# Fitting a helical minibinder to a universal stress protein

A surface that mixes arginines with exposed nonpolar residues poses two chemical problems at once. Leucines and prolines offer packing to side chains of matching shape, while the charged groups among them need water or a polar partner. The site considered here, on a universal stress protein family protein, is such a surface, and the binder is a helical protein of 79 residues.

Target sequence: MKEGSAMTPLPSHPRRDRAPRLARAGLVRPVAAVLTDRIDDLAVAETAARMALPRRVPLLLIAVMPPDIHRQGDGPLSAPLRAVLARVMPRIGPHATGYIPEVFHLPSGRGSRLAAAGELLALAARHRAPDVVAARSGPEGLDAFTLIEAASLRGGQSVHTVAPAAWVPLRSPSP

Starting binder: SKKEILKELIEEYIKIYNEYKKSGSDDEEGYLKLFEKKEDLLMKFADKFDDDELKVLFFFYFGNPDKRKEVIKIFFESQ

Modelled complex:
């Protein structure tokens, strides 16, 4: 049974591009994972977790969503975000105890070939995430090669690609 | 008040986190269970906080319980 359409209401507060409180506290350089609601998300999240764990930094879990033409307020507890996170949560190991969720809506309309990637990288930069993990394929404008090109033009970020079907199971942590 | 609501949320999460740590379930099932309990708790309070506040609770509260005083300071000093 879907809980669905009876989700009320309507926060009165705006959701905008304020610097996240974590960035204002100066605490983290997270590893970002670009999650596109595809099977590759498992390998992307696992790879990001393997990079972040020895550095003792959190994950920034960016869920890519369709353009937000008529919807407002997809926040960190929206149903689509929760579904994406639930699928990767078994694979991120100790990071299940702490992570930063984000939603990125694809731009509506026609922009430049690099616009979506540039906006996603800007979101990661607001969280001070120097490393961004992405699958080789993805929605238009967010494949790894497009992200790499956008990152080289921006500077300051590295994009790490995950090849399709090239995963190794993450075992339970052996401290 | 919002401060009282935040304190209630933090106290309930401490119980969830302590049960998780005590269980010793450091595997995929344990990680998913912790996620589900956290989401259920946060959904009870979802309309009381903005997105930035929720992100701080996700990060500080789950990642390092010893930083609870710092979370409270961040919430109330920036208001």
């Amino acid at each position: 049974m879907k809980e669905g359409s009876a989700m009320t209401p309507l926060p009165s507060h705006p959701r905008r591009d304020r610097a996240p409180r974590l960035a204002r506290a100066g605490l983290v350089r997270p590893v970002a994972a670009v999650l596109t609601d595809r099977i590759d998300d498992l390998a992307v999240a696992e790879t990001a977790a393997r990079m972040a764990l020895p550095r003792r930094v959190p994950l920034l879990l960016i869920a890519v969503m369709p353009p937000d033409i008529h919807r407002q307020g997809d926040g960190p507890l929206s149903a689509p975000l929760r579904a994406v996170l639930a699928r990767v949560m078994p694979r991120i190991g100790p990071h299940a105890t702490g992570y930063i969720p984000e939603v990125f809506h694809l731009p509506s309309g026609r922009g430049s070939r690099l616009a979506a990637a540039g906006e996603l990288l800007a979101l990661a930069a607001r969280h001070r995430a120097p490393d961004v993990v992405a699958a080789r394929s993805g929605p238009e404008g967010l494949d790894a090669f497009t992200l790499i090109e956008a990152a080289s033009l921006r500077g300051g970020q590295s994009v790490h690609t995950v090849a399709p079907a090239a995963w190794v199971p993450l075992r339970s942590p052996s401290p | 008040s919002k401060k009282e609501i935040l304190k209630e949320l933090i106290e309930e999460y401490i119980k969830i986190y302590n049960e998780y740590k005590k269980s010793g379930s450091d595997d995929e099932e344990g990680y998913l269970k912790l996620f589900e309990k956290k989401e259920d708790l946060l959904m009870k309070f979802a309309d009381k906080f903005d997105d930035d506040e929720l992100k701080v609770l996700f990060f500080f509260y789950f990642g390092n319980p010893d930083k609870r005083k710092e979370v409270i300071k961040i919430f109330f000093e920036s208001q």

The complexes described below are computer models, and every binding outcome is a prediction drawn from them rather than a measurement. Each mutant carries several substitutions in the binder and is compared with the incumbent, the best design up to that point.

## The strand at target residues 99 to 102

K55R+F62T+N64P is expected to enhance affinity. Like the lysine before it, binder Arg55 packs against target Pro101 and forms a salt bridge with Glu102. It also reaches target Pro76 and Ile100 and donates a hydrogen bond to the Pro101 backbone, although it lies near the like-charged Arg16. Binder Phe62 and Asn64 had no lasting contacts, whereas Thr62 packs on target Tyr99 and hydrogen-bonds to its backbone, and Pro64 rests on Thr97. Supplying partners for the strand's backbone plausibly accounts for the gain. This mutant becomes the incumbent.

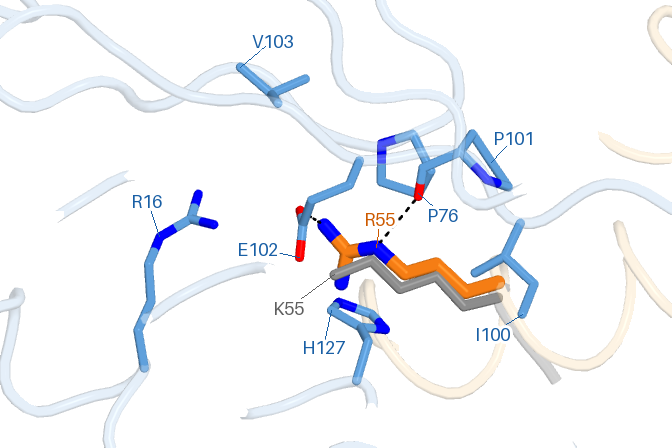
K55R beside target Arg16, Pro76, Ile100, Pro101 and Glu102, with the old side chain in gray, the new one in orange and target residues in blue. These views use one predicted model apiece and draw its polar contacts as dashes; a bond that most other predictions lack is treated as absent in the text.

## The regions around target Arg21 and Pro90

Y31F+D52F+F75T is predicted to destabilize the complex severely, and the mutant has no reliable placement on the target. In the incumbent, binder Tyr31 lies against target Met89, Gly93 and Pro94, while Phe75 only grazes Arg21. Binder Asp52 engages that arginine through packing, a salt bridge and a hydrogen bond to its backbone. Phenylalanine can make neither polar interaction, so D52F is the likeliest cause, though it is not tested alone. The incumbent stays.

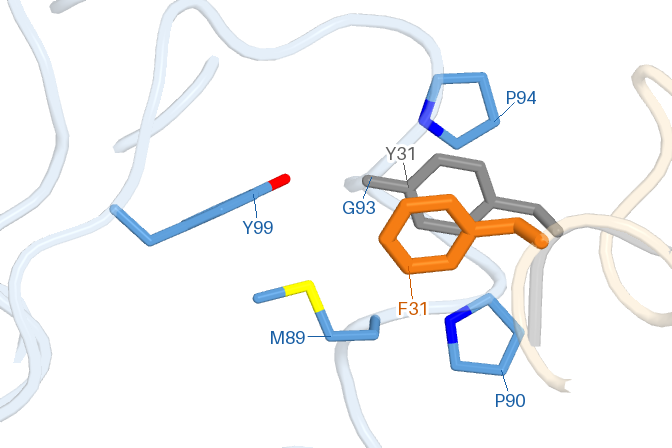
Y31F, with the mutant laid onto the earlier design's pose, near target Met89, Pro90, Gly93 and Pro94.

For E28S+Y31M+F35Y+D51Y, the predicted effect is negative. Binder Ser28 still touches target Pro90 but lacks the glutamate's salt bridge to Arg91. Binder Met31 keeps only Gly93 of the tyrosine's partners, and Tyr35 holds Met89 but loses Leu85. Binder Tyr51 adds target Gly75 to the existing Pro76 contact, apparently too little to offset the thinner packing along the binder's second helix. The mutant is set aside.

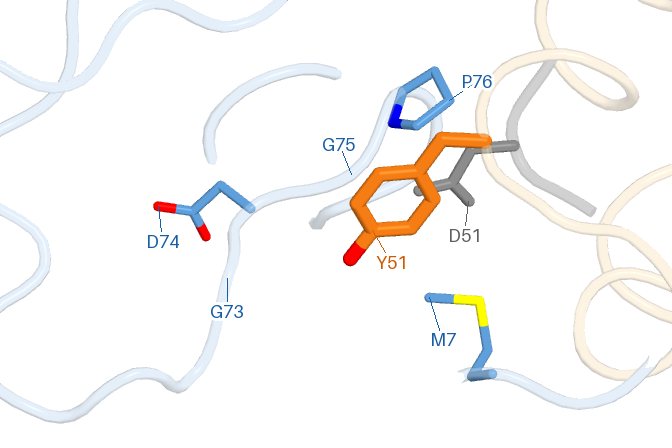
D51Y next to target Gly73, Asp74, Gly75 and Pro76.

F35Y+A46R+E53S+F59L is expected to leave affinity essentially unchanged. Binder Tyr35 again loses target Leu85, and Arg46, like the alanine, scarcely reaches Leu77. Binder Ser53 replaces a salt bridge to target Arg21 with a hydrogen bond. Binder Leu59 gives up Val28 but preserves the phenylalanine's packing on target Leu22, Pro58, Gly98 and Ile100. A new salt bridge from binder Glu39 to target Arg82 may help balance these losses. With no predicted advantage, the substitutions are not kept.

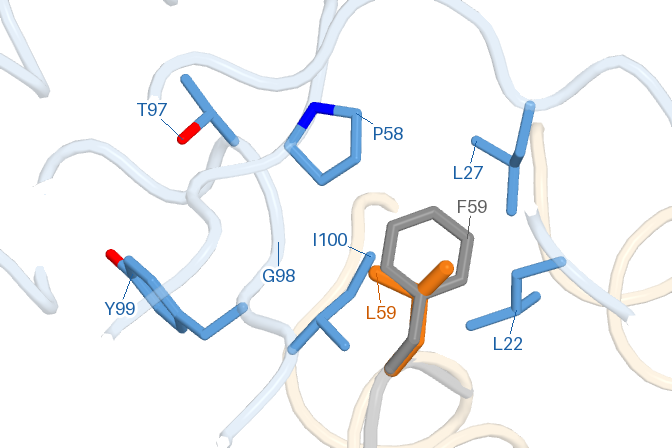
F59L among target Leu22, Pro58, Gly98 and Ile100.

A46I+D52K+E70L is expected to reduce affinity sharply, and modelling yields no trustworthy complex. Binder Ala46 was at the fringe of target Leu77, and Glu70 packed on Leu27. The clearest chemical conflict is at binder position 52, where a positive lysine replaces the carboxylate paired with target Arg21. Repulsion is a reasonable inference, but the earlier result with neutral phenylalanine suggests that losing the aspartate could be enough. The incumbent is retained.

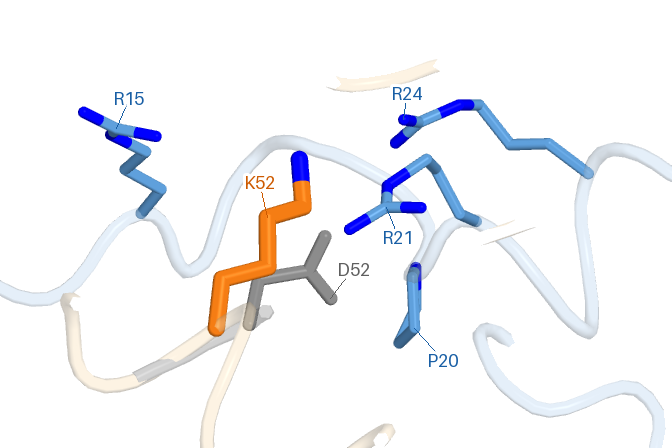
D52K near target Arg15, Pro20, Arg21 and Arg24.

## Target Leu77, Arg82 and the adjoining nonpolar surface

The predicted effect of L32I+E39R+L42F is negative. Binder Ile32 keeps target Pro90 but loses Ala86, and Phe42 packs on Leu77 as leucine did. Binder Glu39 lay against target Arg82, whereas Arg39 leaves it and merely brushes Ala86, as might be expected of like charges. Binder Glu28 also loses target Pro90 and Arg91, and Phe35 loses Leu85, which suggests a disturbance along the helix. None of these substitutions is carried forward.

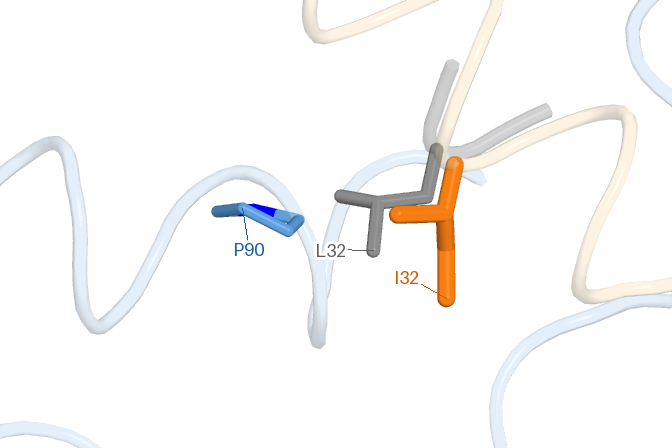
L32I beside target Pro90, with the old binder laid onto the new pose.

E39V+F59M+T62F+Q79E is predicted to destabilize the complex greatly. Binder Val39 still packs on target Arg82, and Glu79 loses the glutamine's marginal contact with Arg21. More changes along the strand: binder Met59 loses target Val28 and Ile100, while Phe62 packs on Met89 and Tyr99 but cannot make threonine's hydrogen bond. Added bulk seems a poor exchange for that polar contact, and the incumbent stands.

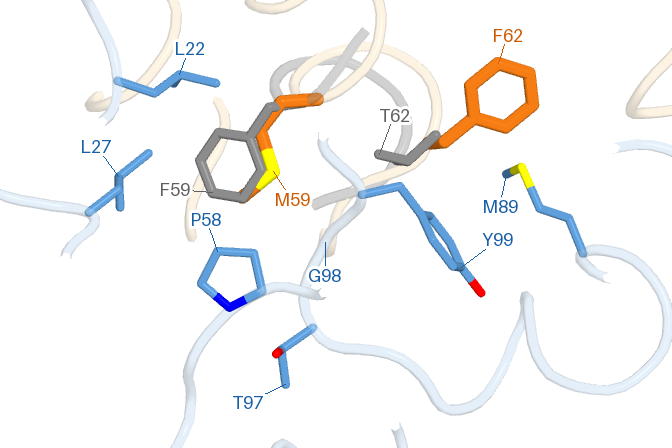
F59M and T62F with target Leu22, Pro58, Met89, Gly98 and Tyr99.

A large reduction in affinity is expected for E39R+L54N+F59H+S78R. Binder Arg39 and Arg78 make no stable contacts, although their predecessors touched target Arg82 and Arg21, respectively. Binder Asn54 keeps target Leu77 but loses Pro76. Binder His59 reaches the same residues that Leu59 did, but brings a polar ring into largely nonpolar surroundings. Like-charge repulsion and the cost of removing water from polar groups may both contribute. This mutant is discarded.

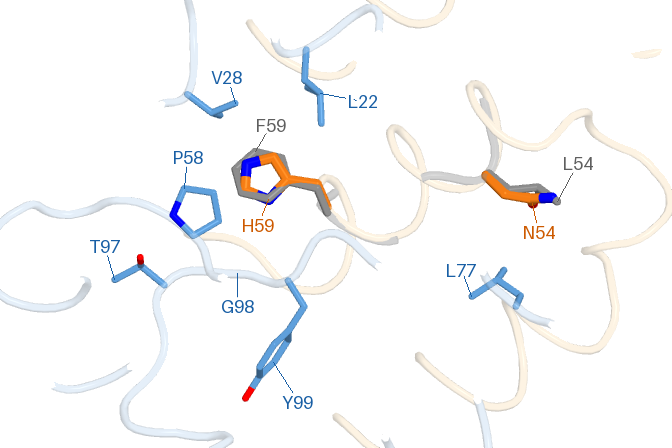
F59H and L54N with target Leu22, Val28, Pro58, Leu77 and Gly98.

L42W+R55Y+F58A has a strongly negative predicted effect, with no dependable binding arrangement. In the incumbent, binder Leu42 covers target Leu77, Phe58 spans Leu85, Tyr99 and Pro101, and Arg55 pairs with Glu102. Tryptophan may crowd the first site, alanine removes most of the packing surface at the second, and tyrosine cannot form the salt bridge at the third. Their separate effects are unresolved, and the incumbent is unchanged.

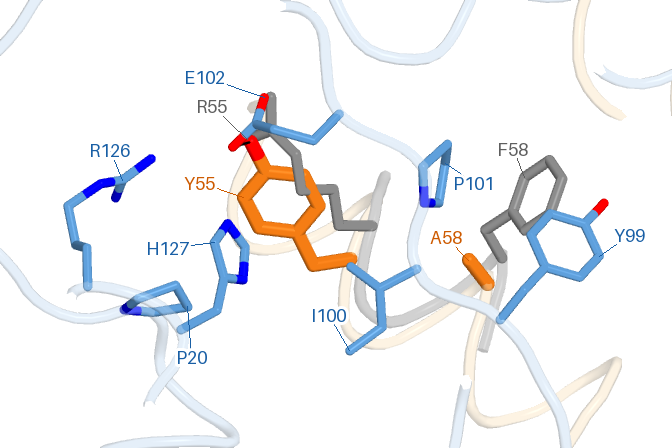
R55Y and F58A near target Tyr99, Ile100, Pro101 and Glu102.

E39M+M43E+V56I is predicted to stabilize the complex. The first two substitutions exchange a charged and a nonpolar side chain one helical turn apart. Binder Met39 now packs on target Leu77 as well as Arg82, while Glu43 keeps the methionine's Leu77 contact and adds a salt bridge to Arg82. Binder Ile56 extends the valine's packing from target Arg21 to Leu22. The same kinds of side chain thus appear better matched to their partners, although the three changes share the credit. This mutant is the new incumbent.

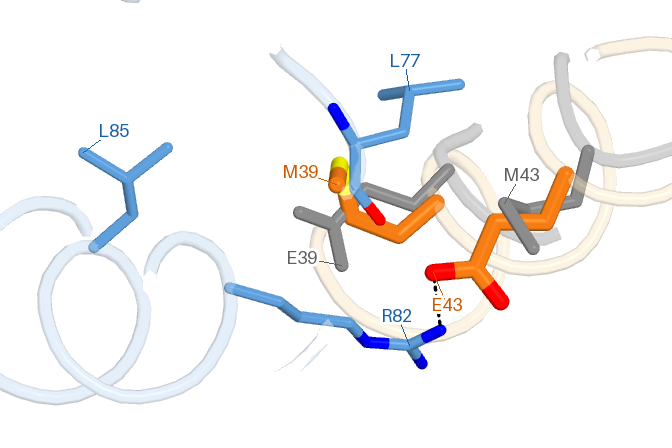
M43E and E39M beside target Leu77, Arg82 and Leu85.

## Polar contacts at target Arg91 and Tyr99

E28R+A46L+T62I is expected to reduce affinity substantially. Binder Arg28 packs on target Pro90 and Arg91, but puts a like charge where glutamate made a salt bridge. Binder Leu46 reaches target Leu77 more fully than alanine, and Ile62 retains Tyr99 packing without the backbone hydrogen bond. The two lost polar interactions probably outweigh the added packing, and the mutant is not adopted.

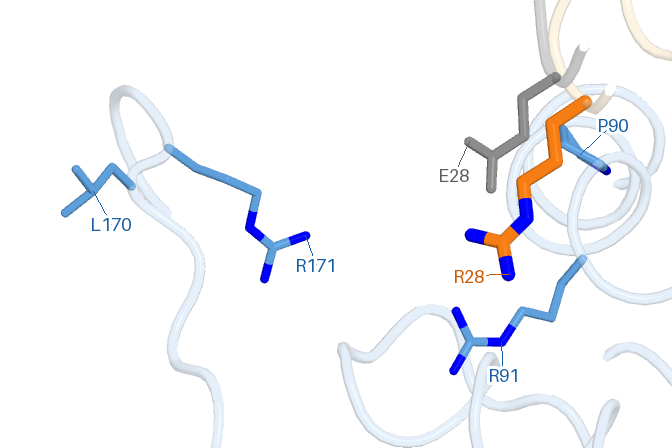
E28R near target Pro90, Arg91, Leu170 and Arg171.

L42Y+E53D+T62I is predicted to destabilize the complex. Binder Tyr42 preserves the contact with target Leu77, and Asp53 preserves the salt bridge to Arg21. Binder Ile62 adds packing on target Gly98 but again lacks the hydrogen bond to Tyr99, and Phe58 loses Leu85. Isoleucine branches as threonine does but has no hydroxyl, so this result points to the hydroxyl's value without isolating it. The incumbent remains.

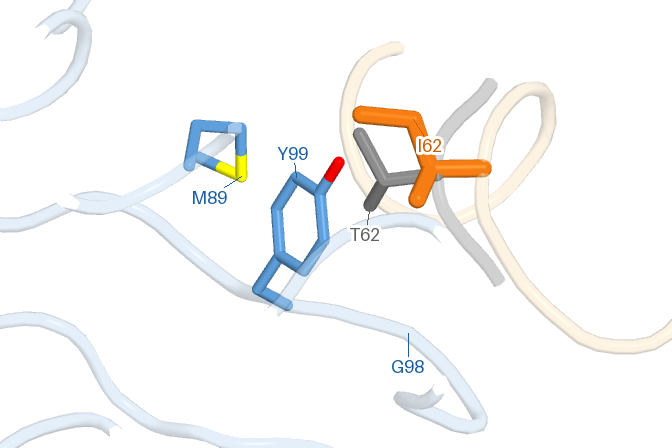
T62I beside target Met89, Gly98 and Tyr99.

For E28A+E70D+F75N, the predicted effect is large and negative. Binder Ala28 touches target Pro90 but cannot pair with Arg91, and the shorter Asp70 no longer packs on Leu27. Binder Asn75 barely meets target Arg21, to which the Phe75 backbone was hydrogen-bonded. Several peripheral contacts disappear together, which may explain the size of the effect. These substitutions are dropped.

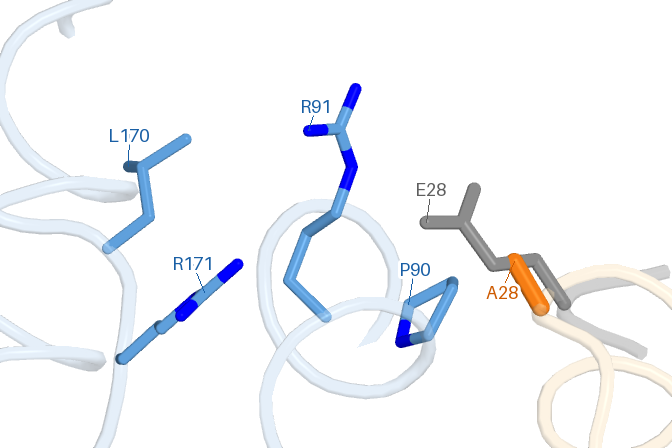
E28A with target Pro90, Arg91, Leu170 and Arg171.

## The periphery and the helix faces

S25D+K38N+P65E+V71I is expected to enhance affinity. Binder positions 25, 38 and 65 have no persistent target contact before or after, and Ile71, like valine, only skims target Leu27. The contacts do not explain the result. A more negative binder facing an arginine-rich site is one possibility, and a change in the binder's own stability is another. All four substitutions pass into the incumbent.

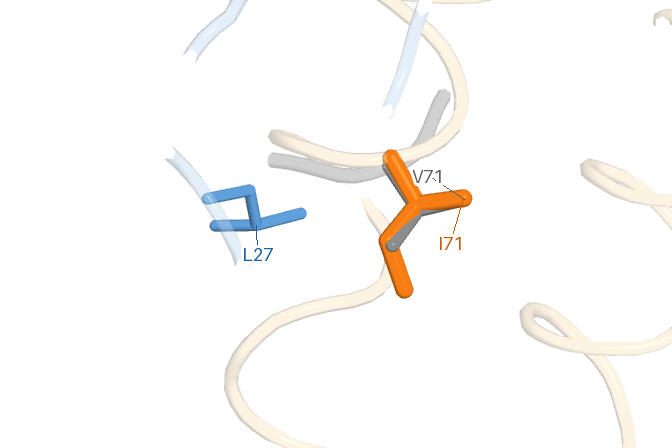
V71I next to target Leu27.

M39T+D52N+I56E is predicted to destabilize the complex markedly, leaving no credible docked structure. Threonine is probably too short to span target Leu77 and Arg82 as binder Met39 does. Glutamate puts a charge where binder Ile56 packed on target Arg21 and Leu22. Asparagine at binder position 52 preserves the aspartate's shape but not the charge that pairs with Arg21. Any of these could matter, and the incumbent is kept.

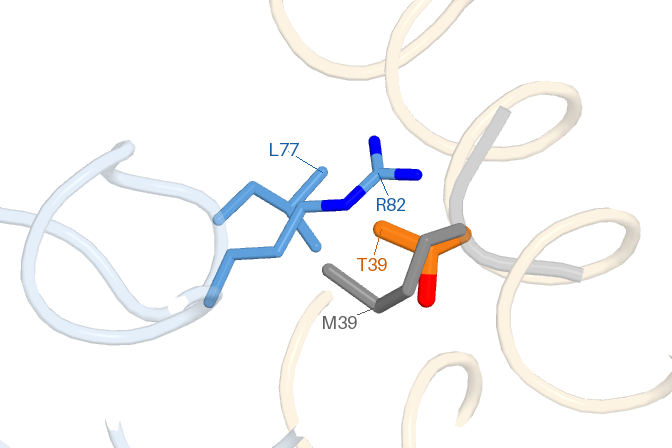
M39T, with the mutant laid onto the earlier design's pose, near target Leu77 and Arg82.

## The assembled interface

The best design combines K55R+F62T+N64P, E39M+M43E+V56I and S25D+K38N+P65E+V71I. Its interface is modelled with confidence, and its predicted affinity is far better than that of the starting binder.

Final binder: SKKEILKELIEEYIKIYNEYKKSGDDDEEGYLKLFEKNMDLLEKFADKFDDDELRILFFFYTGPEDKRKEIIKIFFESQ

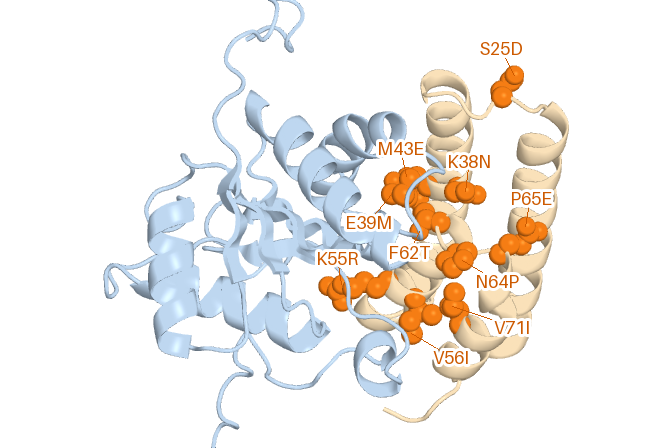
The final complex, with the target in pale blue, the binder in pale orange and side chains that differ from the start as orange spheres.

Because no substitution is tested alone, the preferences of this target are inferences from recurring patterns. The predictions favor acidic residues facing its arginines: binder Asp52 and Glu53 at Arg21, and Glu36, Asp40 and Glu43 at Arg82. Every mutant that replaces Asp52 loses a reliable modelled complex, whereas position 53 appears more tolerant. Glutamate is also favored at binder position 28, although in the final model it packs on target Pro90 and Arg91 without a salt bridge.

Along the target strand, the predictions favor binder Arg55, which pairs with Glu102 and the Pro101 backbone, and Thr62, which hydrogen-bonds to the Tyr99 backbone. They favor nonpolar packing elsewhere: binder Tyr31, Leu32, Phe35 and Phe58 over the target surface from Leu85 to Pro94, Met39, Leu42 and Leu54 around Leu77, and Ile56 and Phe59 at Leu22.

The changes to avoid, on these predictions, are positive charges opposite target Arg21, Arg82 or Arg91, polar or truncated side chains at binder positions 54, 56, 58 and 59, larger aromatic residues at 42, and loss of the hydroxyl at 62.